# Side-chain replacements in a minibinder against a DUF6876 protein

The target is a DUF6876 domain-containing protein from Roseomonas.

Target sequence: MEWLGVGLQVAFAERLRQDLAGYRDAEPAGRHHHAGVTLQLTEGVMHLANEAGCFWLLDQVCAAQDDPAVRRLTVQIWTLGVSRDRSAALACGDGRGRVLHDRAIAWTDFPLTAVALRVEAGLVALRSER

Starting binder sequence: SAAEPMYASILHILDFAKEYYKNQIRKGEFKTWEEVEAEVRMVFSNALKKPGLTEENKEIIREREKETLAELKAEFERVAGQ

Structure prediction before any mutation:
């Protein structure tokens, strides 16, 4: 987001955060296929991907399903954290503090400083969607 | 590919930028049209610098800039005439 003026960047991120907070139901609404893996997406995840241009993040989640440590989890908690230098860290854990899979991202223009996704029973959902 | 999702995201942001600047105009945040134009041209210039854009992508973004400037100028003049 550094290609925008500060006011515009803040306004866009705030609108996106407000949008995401409004998604409450973890119902399948779409699919994402990558690396031989298909995951279902909630409406909230589809909205996030379209607004943030973050289908690359879903690619990483799909590719990680080949890791037995990830695939065996009943619930996977994926977190993306973006640093001030536009580098990012993507991690998968069990929701109890263990990091079971991680990846450094050299650069991203992801519009939020952090996002968390839940993967359960082949469905990718926002934290707010239950 | 990363280029396709980035292009779609850029268009969503540029559409949002248009509405953002309309709101700033309505709030009286700009004294002159030239202030609005300078901000909009900078946003579009930076959008055109994003990696992975095809020439077709860039053409569409340039046309969107013209349309956005025209809409915002009409709004600026409307507000100034009140």
């Amino acid at each position: 987001m550094e290609w925008l003026g500060v006011g515009l960047q803040v306004a866009f991120a705030e609108r996106l955060r407000q949008d995401l907070a409004g998604y409450r139901d973890a119902e399948p609404a779409g699919r994402h296929h990558h690396a031989g893996v298909t995951l279902q997406l909630t409406e909230g995840v589809m909205h996030l991907a379209n607004e943030a241009g973050c289908f690359w993040l879903l690619d990483q989640v799909c590719a990680a399903q080949d890791d037995p440590a990830v695939r065996r989890l009943t619930v996977q908690i994926w977190t993306l954290g973006v640093s001030r230098d536009r580098s990012a860290a993507l991690a998968c854990g069990d929701g109890r503090g263990r990091v079971l899979h991680d990846r450094a991202i050299a650069w991203t223009d992801f519009p939020l400083t952090a996002v968390a996704l839940r993967v359960e029973a082949g469905l990718v959902a926002l934290r707010s969607e239950r | 590919s990363a280029a396709e999702p980035m292009y779609a995201s850029i268009l969503h942001i540029l559409d949002f930028a248009k509405e953002y600047y309309k709101n700033q105009i309505r709030k009286g945040e700009f004294k002159t049209w030239e202030e609005v134009e300078a901000e909009v041209r900078m946003v579009f210039s930076n959008a055109l610098k994003k990696p992975g854009l095809t020439e077709e992508n860039k053409e569409i973004i340039r046309e969107r800039e013209k349309e956005t400037l025209a809409e915002l100028k009409a709004e600026f003049e409307r507000v100034a005439g009140q």

All structures and effects described here come from computation, and none has been measured experimentally.

## 1. Mutant S9V+H12R+I13T

With S9V+H12R+I13T, all in the binder's first helix, predicted affinity is essentially unchanged from the starting design, which remains the reference. Val9 loses the serine's hydrogen bond to the backbone of target Glu51. Arg12 trades histidine's hydrogen bond to Glu51 for a salt bridge and bonds to the target's Asn50 backbone. Thr13 keeps isoleucine's packing on target Trp3 and Leu4 but misses Met1 and Phe12. Gains and losses may cancel.

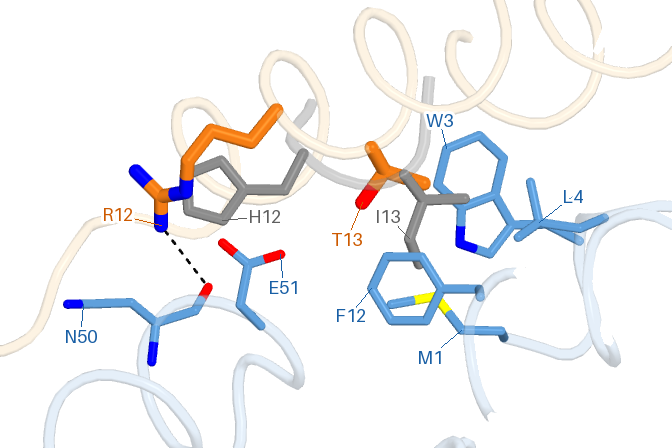
I13T and H12R near target Trp3, Leu4, Phe12, Asn50 and Glu51, with old side chains gray, new ones orange and target residues blue. Only one of the repeated predictions is pictured each time, with dashes for its possible hydrogen bonds; the text goes by what most predictions agree on, which may be fewer bonds.

## 2. Mutant I13R

The helix 1 replacement I13R is computed to be strongly unfavorable. Ile13 lies against the target's nonpolar Met1, Trp3, Leu4 and Phe12. Arginine keeps Trp3 and Phe12 and bonds to the backbone of target Ala52 and Asp109, but binder residues 9 and 12 lose contacts with target Glu51. A long, charged side chain probably suits this hydrophobic patch poorly.

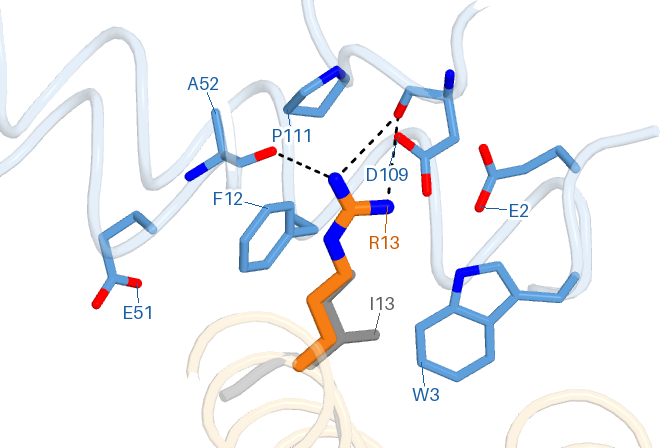
I13R with target Trp3, Phe12, Glu51, Ala52 and Asp109.

## 3. Mutant S9L+Y20M+K50Q

Computed binding goes down sharply for S9L+Y20M+K50Q. In the reference, Ser9 bonds to the target's Glu51 backbone, Tyr20 in the same helix covers target Gly7, Leu8 and Ala11, and the loop residue Lys50 rests on target Trp3 while pairing with Asp109. The mutant cannot be placed reliably on the target, so its contacts are unknown and no single replacement can be blamed.

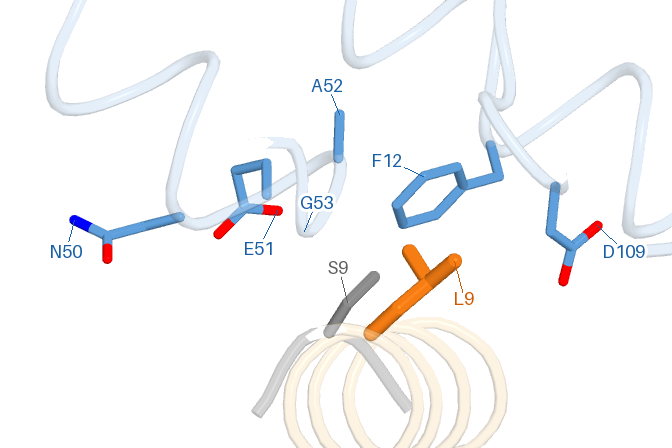
S9L with target Asn50, Glu51, Ala52 and Gly53.

## 4. Mutant P5R+S9R+N46R

P5R+S9R+N46R is predicted to stabilize the complex, and this mutant becomes the reference. In helix 1, Arg5 packs on target Phe55 as proline did. Arg9 keeps the bond to the target's Glu51 backbone, adds one to Ala52, and lies against Ala52 and Gly53. In helix 2, Arg46 preserves asparagine's packing and backbone hydrogen bond with target Trp3.

Meanwhile, binder His12 loses its packing on target Asn50, and binder Lys50 its salt bridge to target Asp109. The new contacts come from Arg9, but the gain can be assigned only to the replacements together.

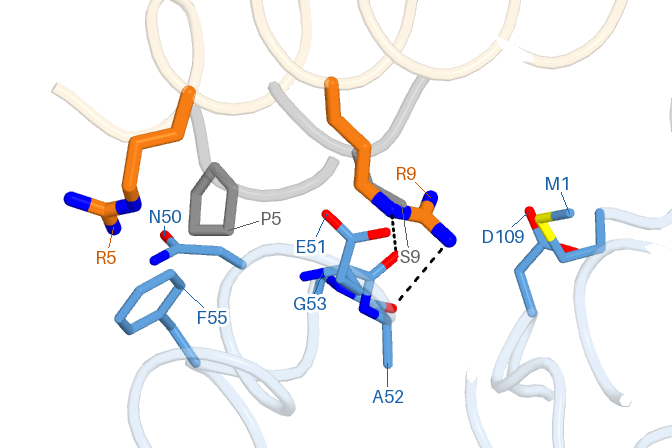
S9R and P5R with target Glu51, Ala52, Gly53 and Phe55.

## 5. Mutant F16Y+Y20R+K50E

For F16Y+Y20R+K50E, predicted affinity decreases greatly, and no dependable binding arrangement emerges. In the reference, Phe16 and Tyr20 of helix 1 cover the target helix around Leu8 and Ala11, and Lys50 lies on target Trp3. Added polarity at the helix, or a negative charge near target Asp109, could each be costly.

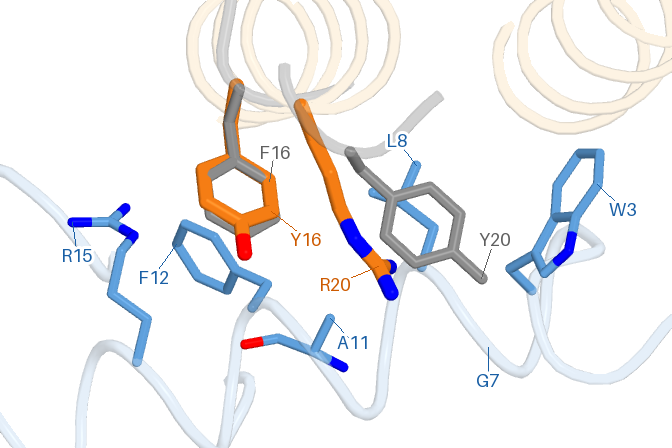
F16Y and Y20R with target Gly7, Leu8, Ala11, Phe12 and Arg15.

## 6. Mutant A17K

A17K is expected to reduce affinity severely. Ala17, in helix 1, presses its methyl group against target Leu8. The lysine mutant has no trustworthy modelled position on the target, plausibly because this tight, nonpolar spot cannot accommodate a long, charged side chain.

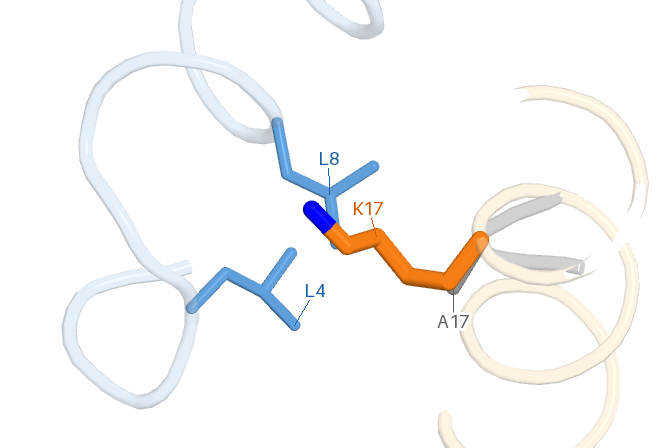
A17K laid onto the reference's pose, with target Leu4 and Leu8.

## 7. Mutant A70K

Computed binding holds about level with A70K, and the reference is kept. Position 70 is in helix 3, where neither alanine nor lysine makes lasting contact with the target. The substitution that is so costly at position 17 is tolerated here, probably because it lies outside the interface.

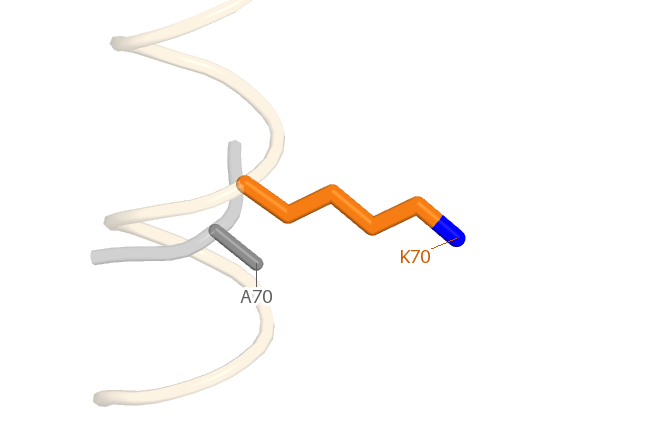
A70K, with no target residue near enough to be drawn.

## 8. Mutant Y20S

Y20S is predicted to destabilize the complex. The tyrosine ring in helix 1 spans target Gly7, Leu8 and Ala11, whereas serine only grazes Leu8. Binder Phe16 and Ala17 also lose Leu8. New packing by binder Tyr21 on Leu8, and by Val43 on target Trp3 and Leu4, apparently cannot replace the broad aromatic surface.

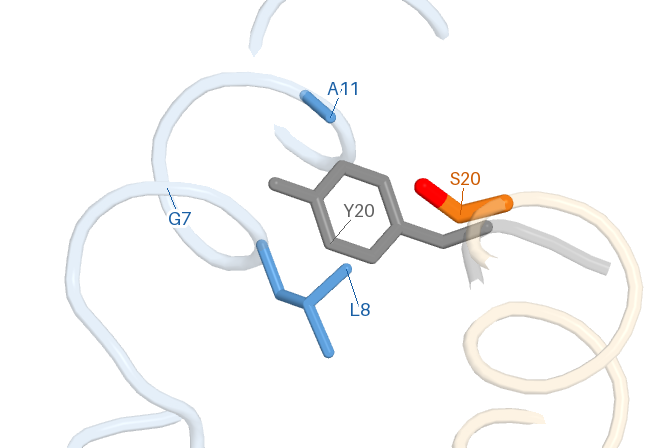
Y20S with target Gly7, Leu8 and Ala11.

## 9. Mutant F16V

Predicted affinity decreases steeply with F16V. From helix 1, Phe16 reaches target Leu8, Ala11, Phe12 and Arg15, while valine retains only Phe12. Since both side chains are hydrophobic, the result suggests that this site also needs size and a matching shape.

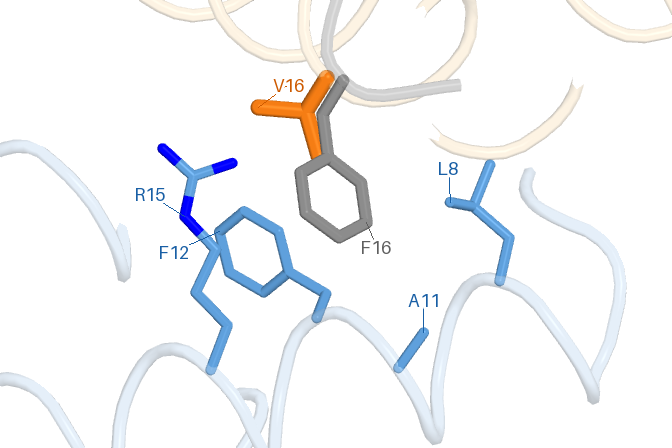
F16V with target Leu8, Ala11, Phe12 and Arg15.

## 10. Mutant K50A

The loop replacement K50A is computed to be unfavorable. Alanine gives up lysine's packing on target Trp3, and binder Leu14 loses Trp3 as well. The salt bridge to target Asp109 is already absent in the reference, so the likelier cost is the loss of lysine's hydrocarbon stem against the indole ring.

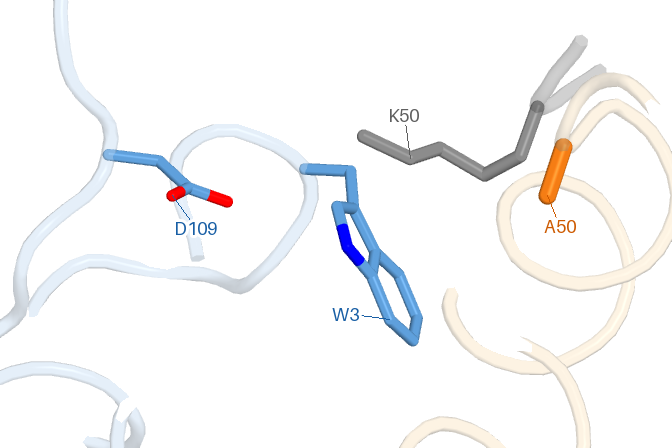
K50A with target Trp3 and Asp109.

## 11. Mutant L14W

With L14W, computed binding goes down by a wide margin. Leu14 in helix 1 packs on target Trp3, but the larger tryptophan makes no persistent target contact. Its ring may not fit the space, disturbing the binder's surface around Trp3.

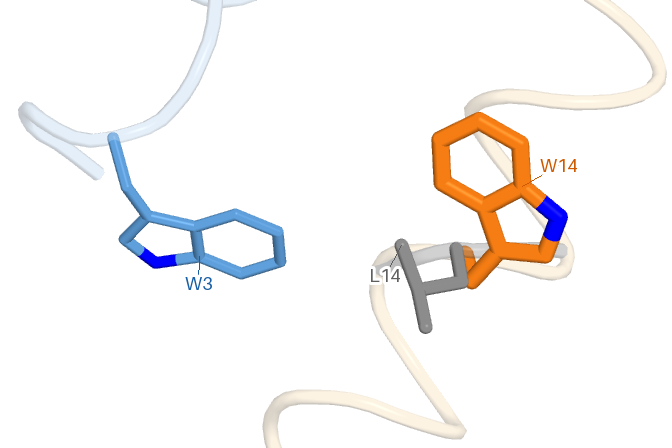
L14W with target Trp3.

## 12. Mutant F16W+A17G+Y20Q

F16W+A17G+Y20Q, all in helix 1, is expected to reduce affinity. Trp16 keeps target Leu8, Ala11 and Phe12 but loses Arg15. Gly17 hardly reaches Leu8, and Gln20 holds Leu8 without Gly7 or Ala11. Binder Ile10 and Val43 gain target Trp3 and Tyr21 gains Leu8, while Arg46 loses its bond to the Trp3 backbone. Thinner coverage of the target helix is a plausible cause, though no replacement is isolated.

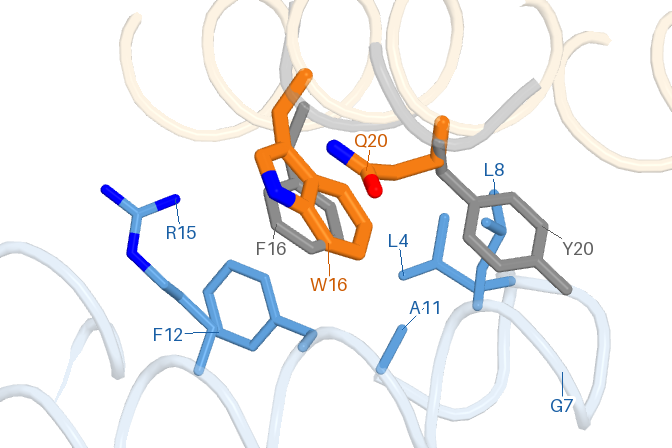
F16W and Y20Q with target Gly7, Leu8, Ala11, Phe12 and Arg15.

## 13. Mutant R9L

R9L is computed to be roughly neutral, so Arg9 stays in helix 1. Leucine forfeits the hydrogen bonds to the backbone of target Glu51 and Ala52 and only brushes the stretch from Asn50 to Gly53. Those bonds thus appear dispensable, which cautions against crediting them with the gain in mutant 4.

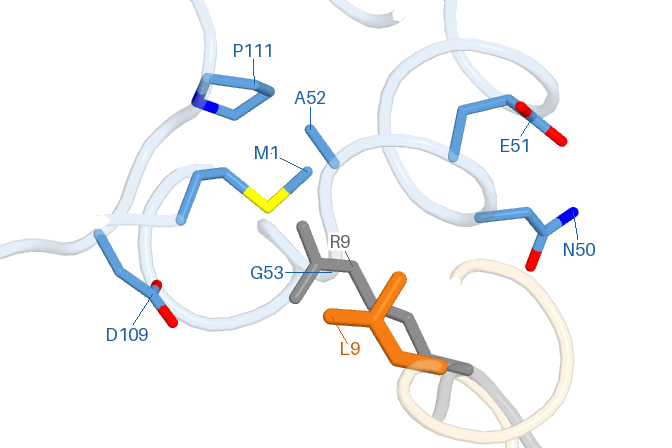
R9L with target Asn50, Glu51, Ala52 and Gly53.

## 14. Mutant H12R

Predicted affinity increases with H12R, which is carried forward in the new reference. His12 in helix 1 packs on target Glu51 and hydrogen-bonds to it. Arginine instead forms a salt bridge with Glu51 and bonds to the target's Asn50 backbone. Its reach and positive charge likely suit this acidic site better. In mutant 1, the accompanying replacements may have masked this benefit.

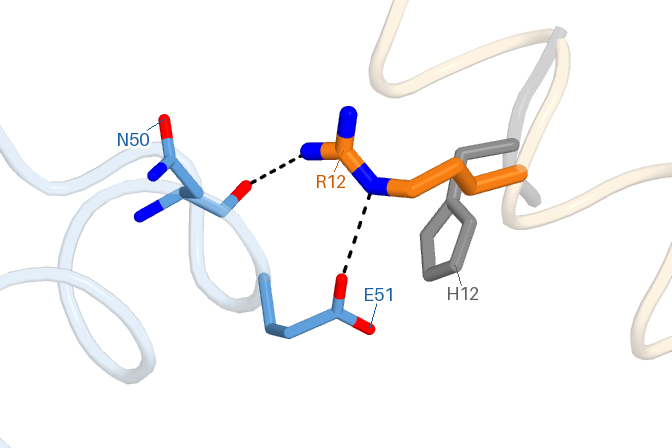
H12R with target Asn50 and Glu51.

## 15. Mutant R9Y

Computed binding goes down for R9Y in helix 1. Tyrosine keeps arginine's packing on target Glu51, Ala52 and Gly53 without the backbone hydrogen bonds, and binder Arg12 gains packing on target Asn50. Leucine lost those bonds at no evident cost in the previous reference, so the rigid, bulky ring may be the problem.

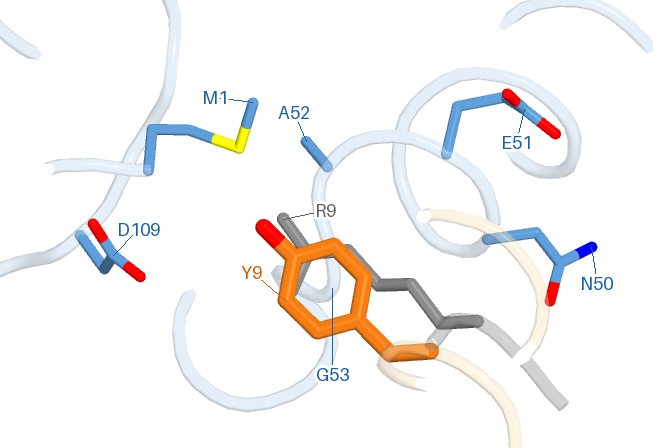
R9Y with target Asn50, Glu51, Ala52 and Gly53.

## 16. Mutant R5L+R9W+F16Y

The helix 1 combination R5L+R9W+F16Y is predicted to destabilize the complex greatly. Leu5 still packs on target Phe55. Trp9 spreads onto target Met1, Trp3 and Asp109 and keeps the backbone bond to Glu51, but not to Ala52. Tyr16 loses target Ala11.

Elsewhere, binder Arg12 loses its salt bridge, Ala17 its contact with target Leu8, and Arg46 its bond to target Trp3, although Arg12 and Val43 gain packing. The added bulk may shift the binder, but the individual effects cannot be separated.

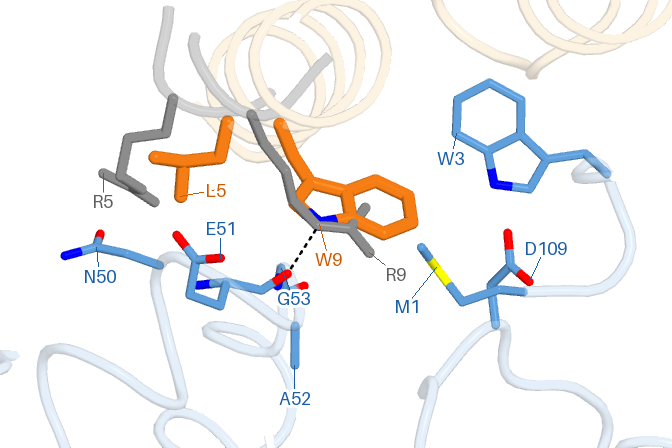
R9W and R5L with target Met1, Trp3, Glu51, Ala52, Gly53 and Asp109.

## 17. Mutant R5I

R5I is computed to be unfavorable. Arg5, early in helix 1, lies against target Phe55, which isoleucine scarcely contacts. Proline and leucine both reach that ring, so the weaker contact may reflect isoleucine's branched shape more than its length or lack of charge.

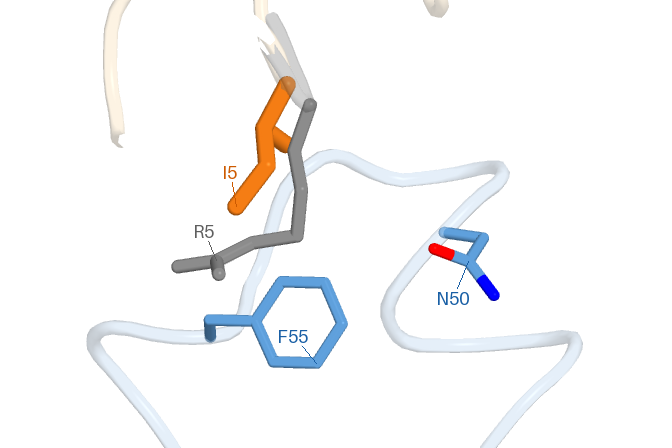
R5I with target Asn50 and Phe55.

## 18. Mutant A17K+Y20K+Y21V

A17K+Y20K+Y21V is expected to reduce affinity drastically, and the modelled complex is too uncertain to show contacts. In the reference, all three helix 1 residues pack on target Leu8, and Tyr20 also covers Gly7 and Ala11. A17K alone was severely unfavorable and could suffice to explain the result.

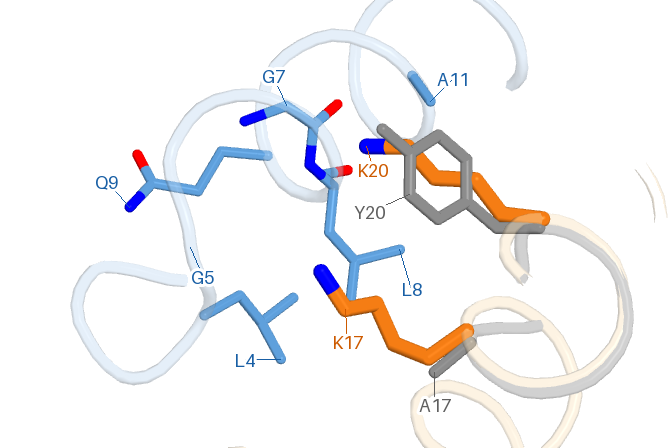
Y20K and A17K laid onto the reference's pose, with target Leu4, Gly7, Leu8 and Ala11.

## The final design

The best design is mutant 14, which carries P5R+S9R+H12R+N46R. Its interface is modelled with confidence, and its predicted affinity is far higher than that of the starting design.

Final binder sequence: SAAERMYARILRILDFAKEYYKNQIRKGEFKTWEEVEAEVRMVFSRALKKPGLTEENKEIIREREKETLAELKAEFERVAGQ

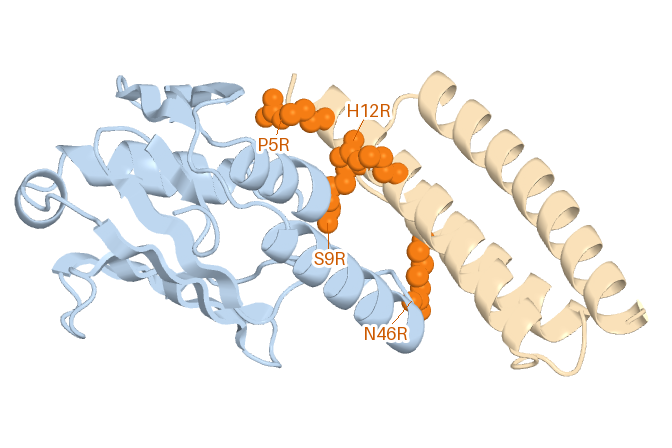
The whole final complex, with the target pale blue, the binder pale orange and side chains that differ from the start as orange spheres.

## What this target wants from a binder

The predictions favor a closely fitted hydrophobic face on helix 1. Binder Ile13 covers target Met1, Trp3, Leu4 and Phe12. Large aromatics at binder positions 16 and 20, here phenylalanine and tyrosine, cover the target helix around Leu8 and Ala11, with a small alanine at 17 and Tyr21 alongside. Target Trp3 is enclosed by binder Leu14, Arg46, Ala47 and Lys50, where the results favor a moderate-sized aliphatic residue at 14 and a long side chain at 50.

Beside this face, the predictions favor arginine at binder position 12 to pair with target Glu51, the only gain traced to a single replacement. Arginines at 5, 9 and 46 are favorable as a group. Position 5 should reach target Phe55, and position 9 also tolerates leucine.

The changes predicted to be costly are long, charged side chains at binder positions 13 and 17, small ones at 16, 20 and 50, tryptophan at 14, tyrosine at 9 and isoleucine at 5.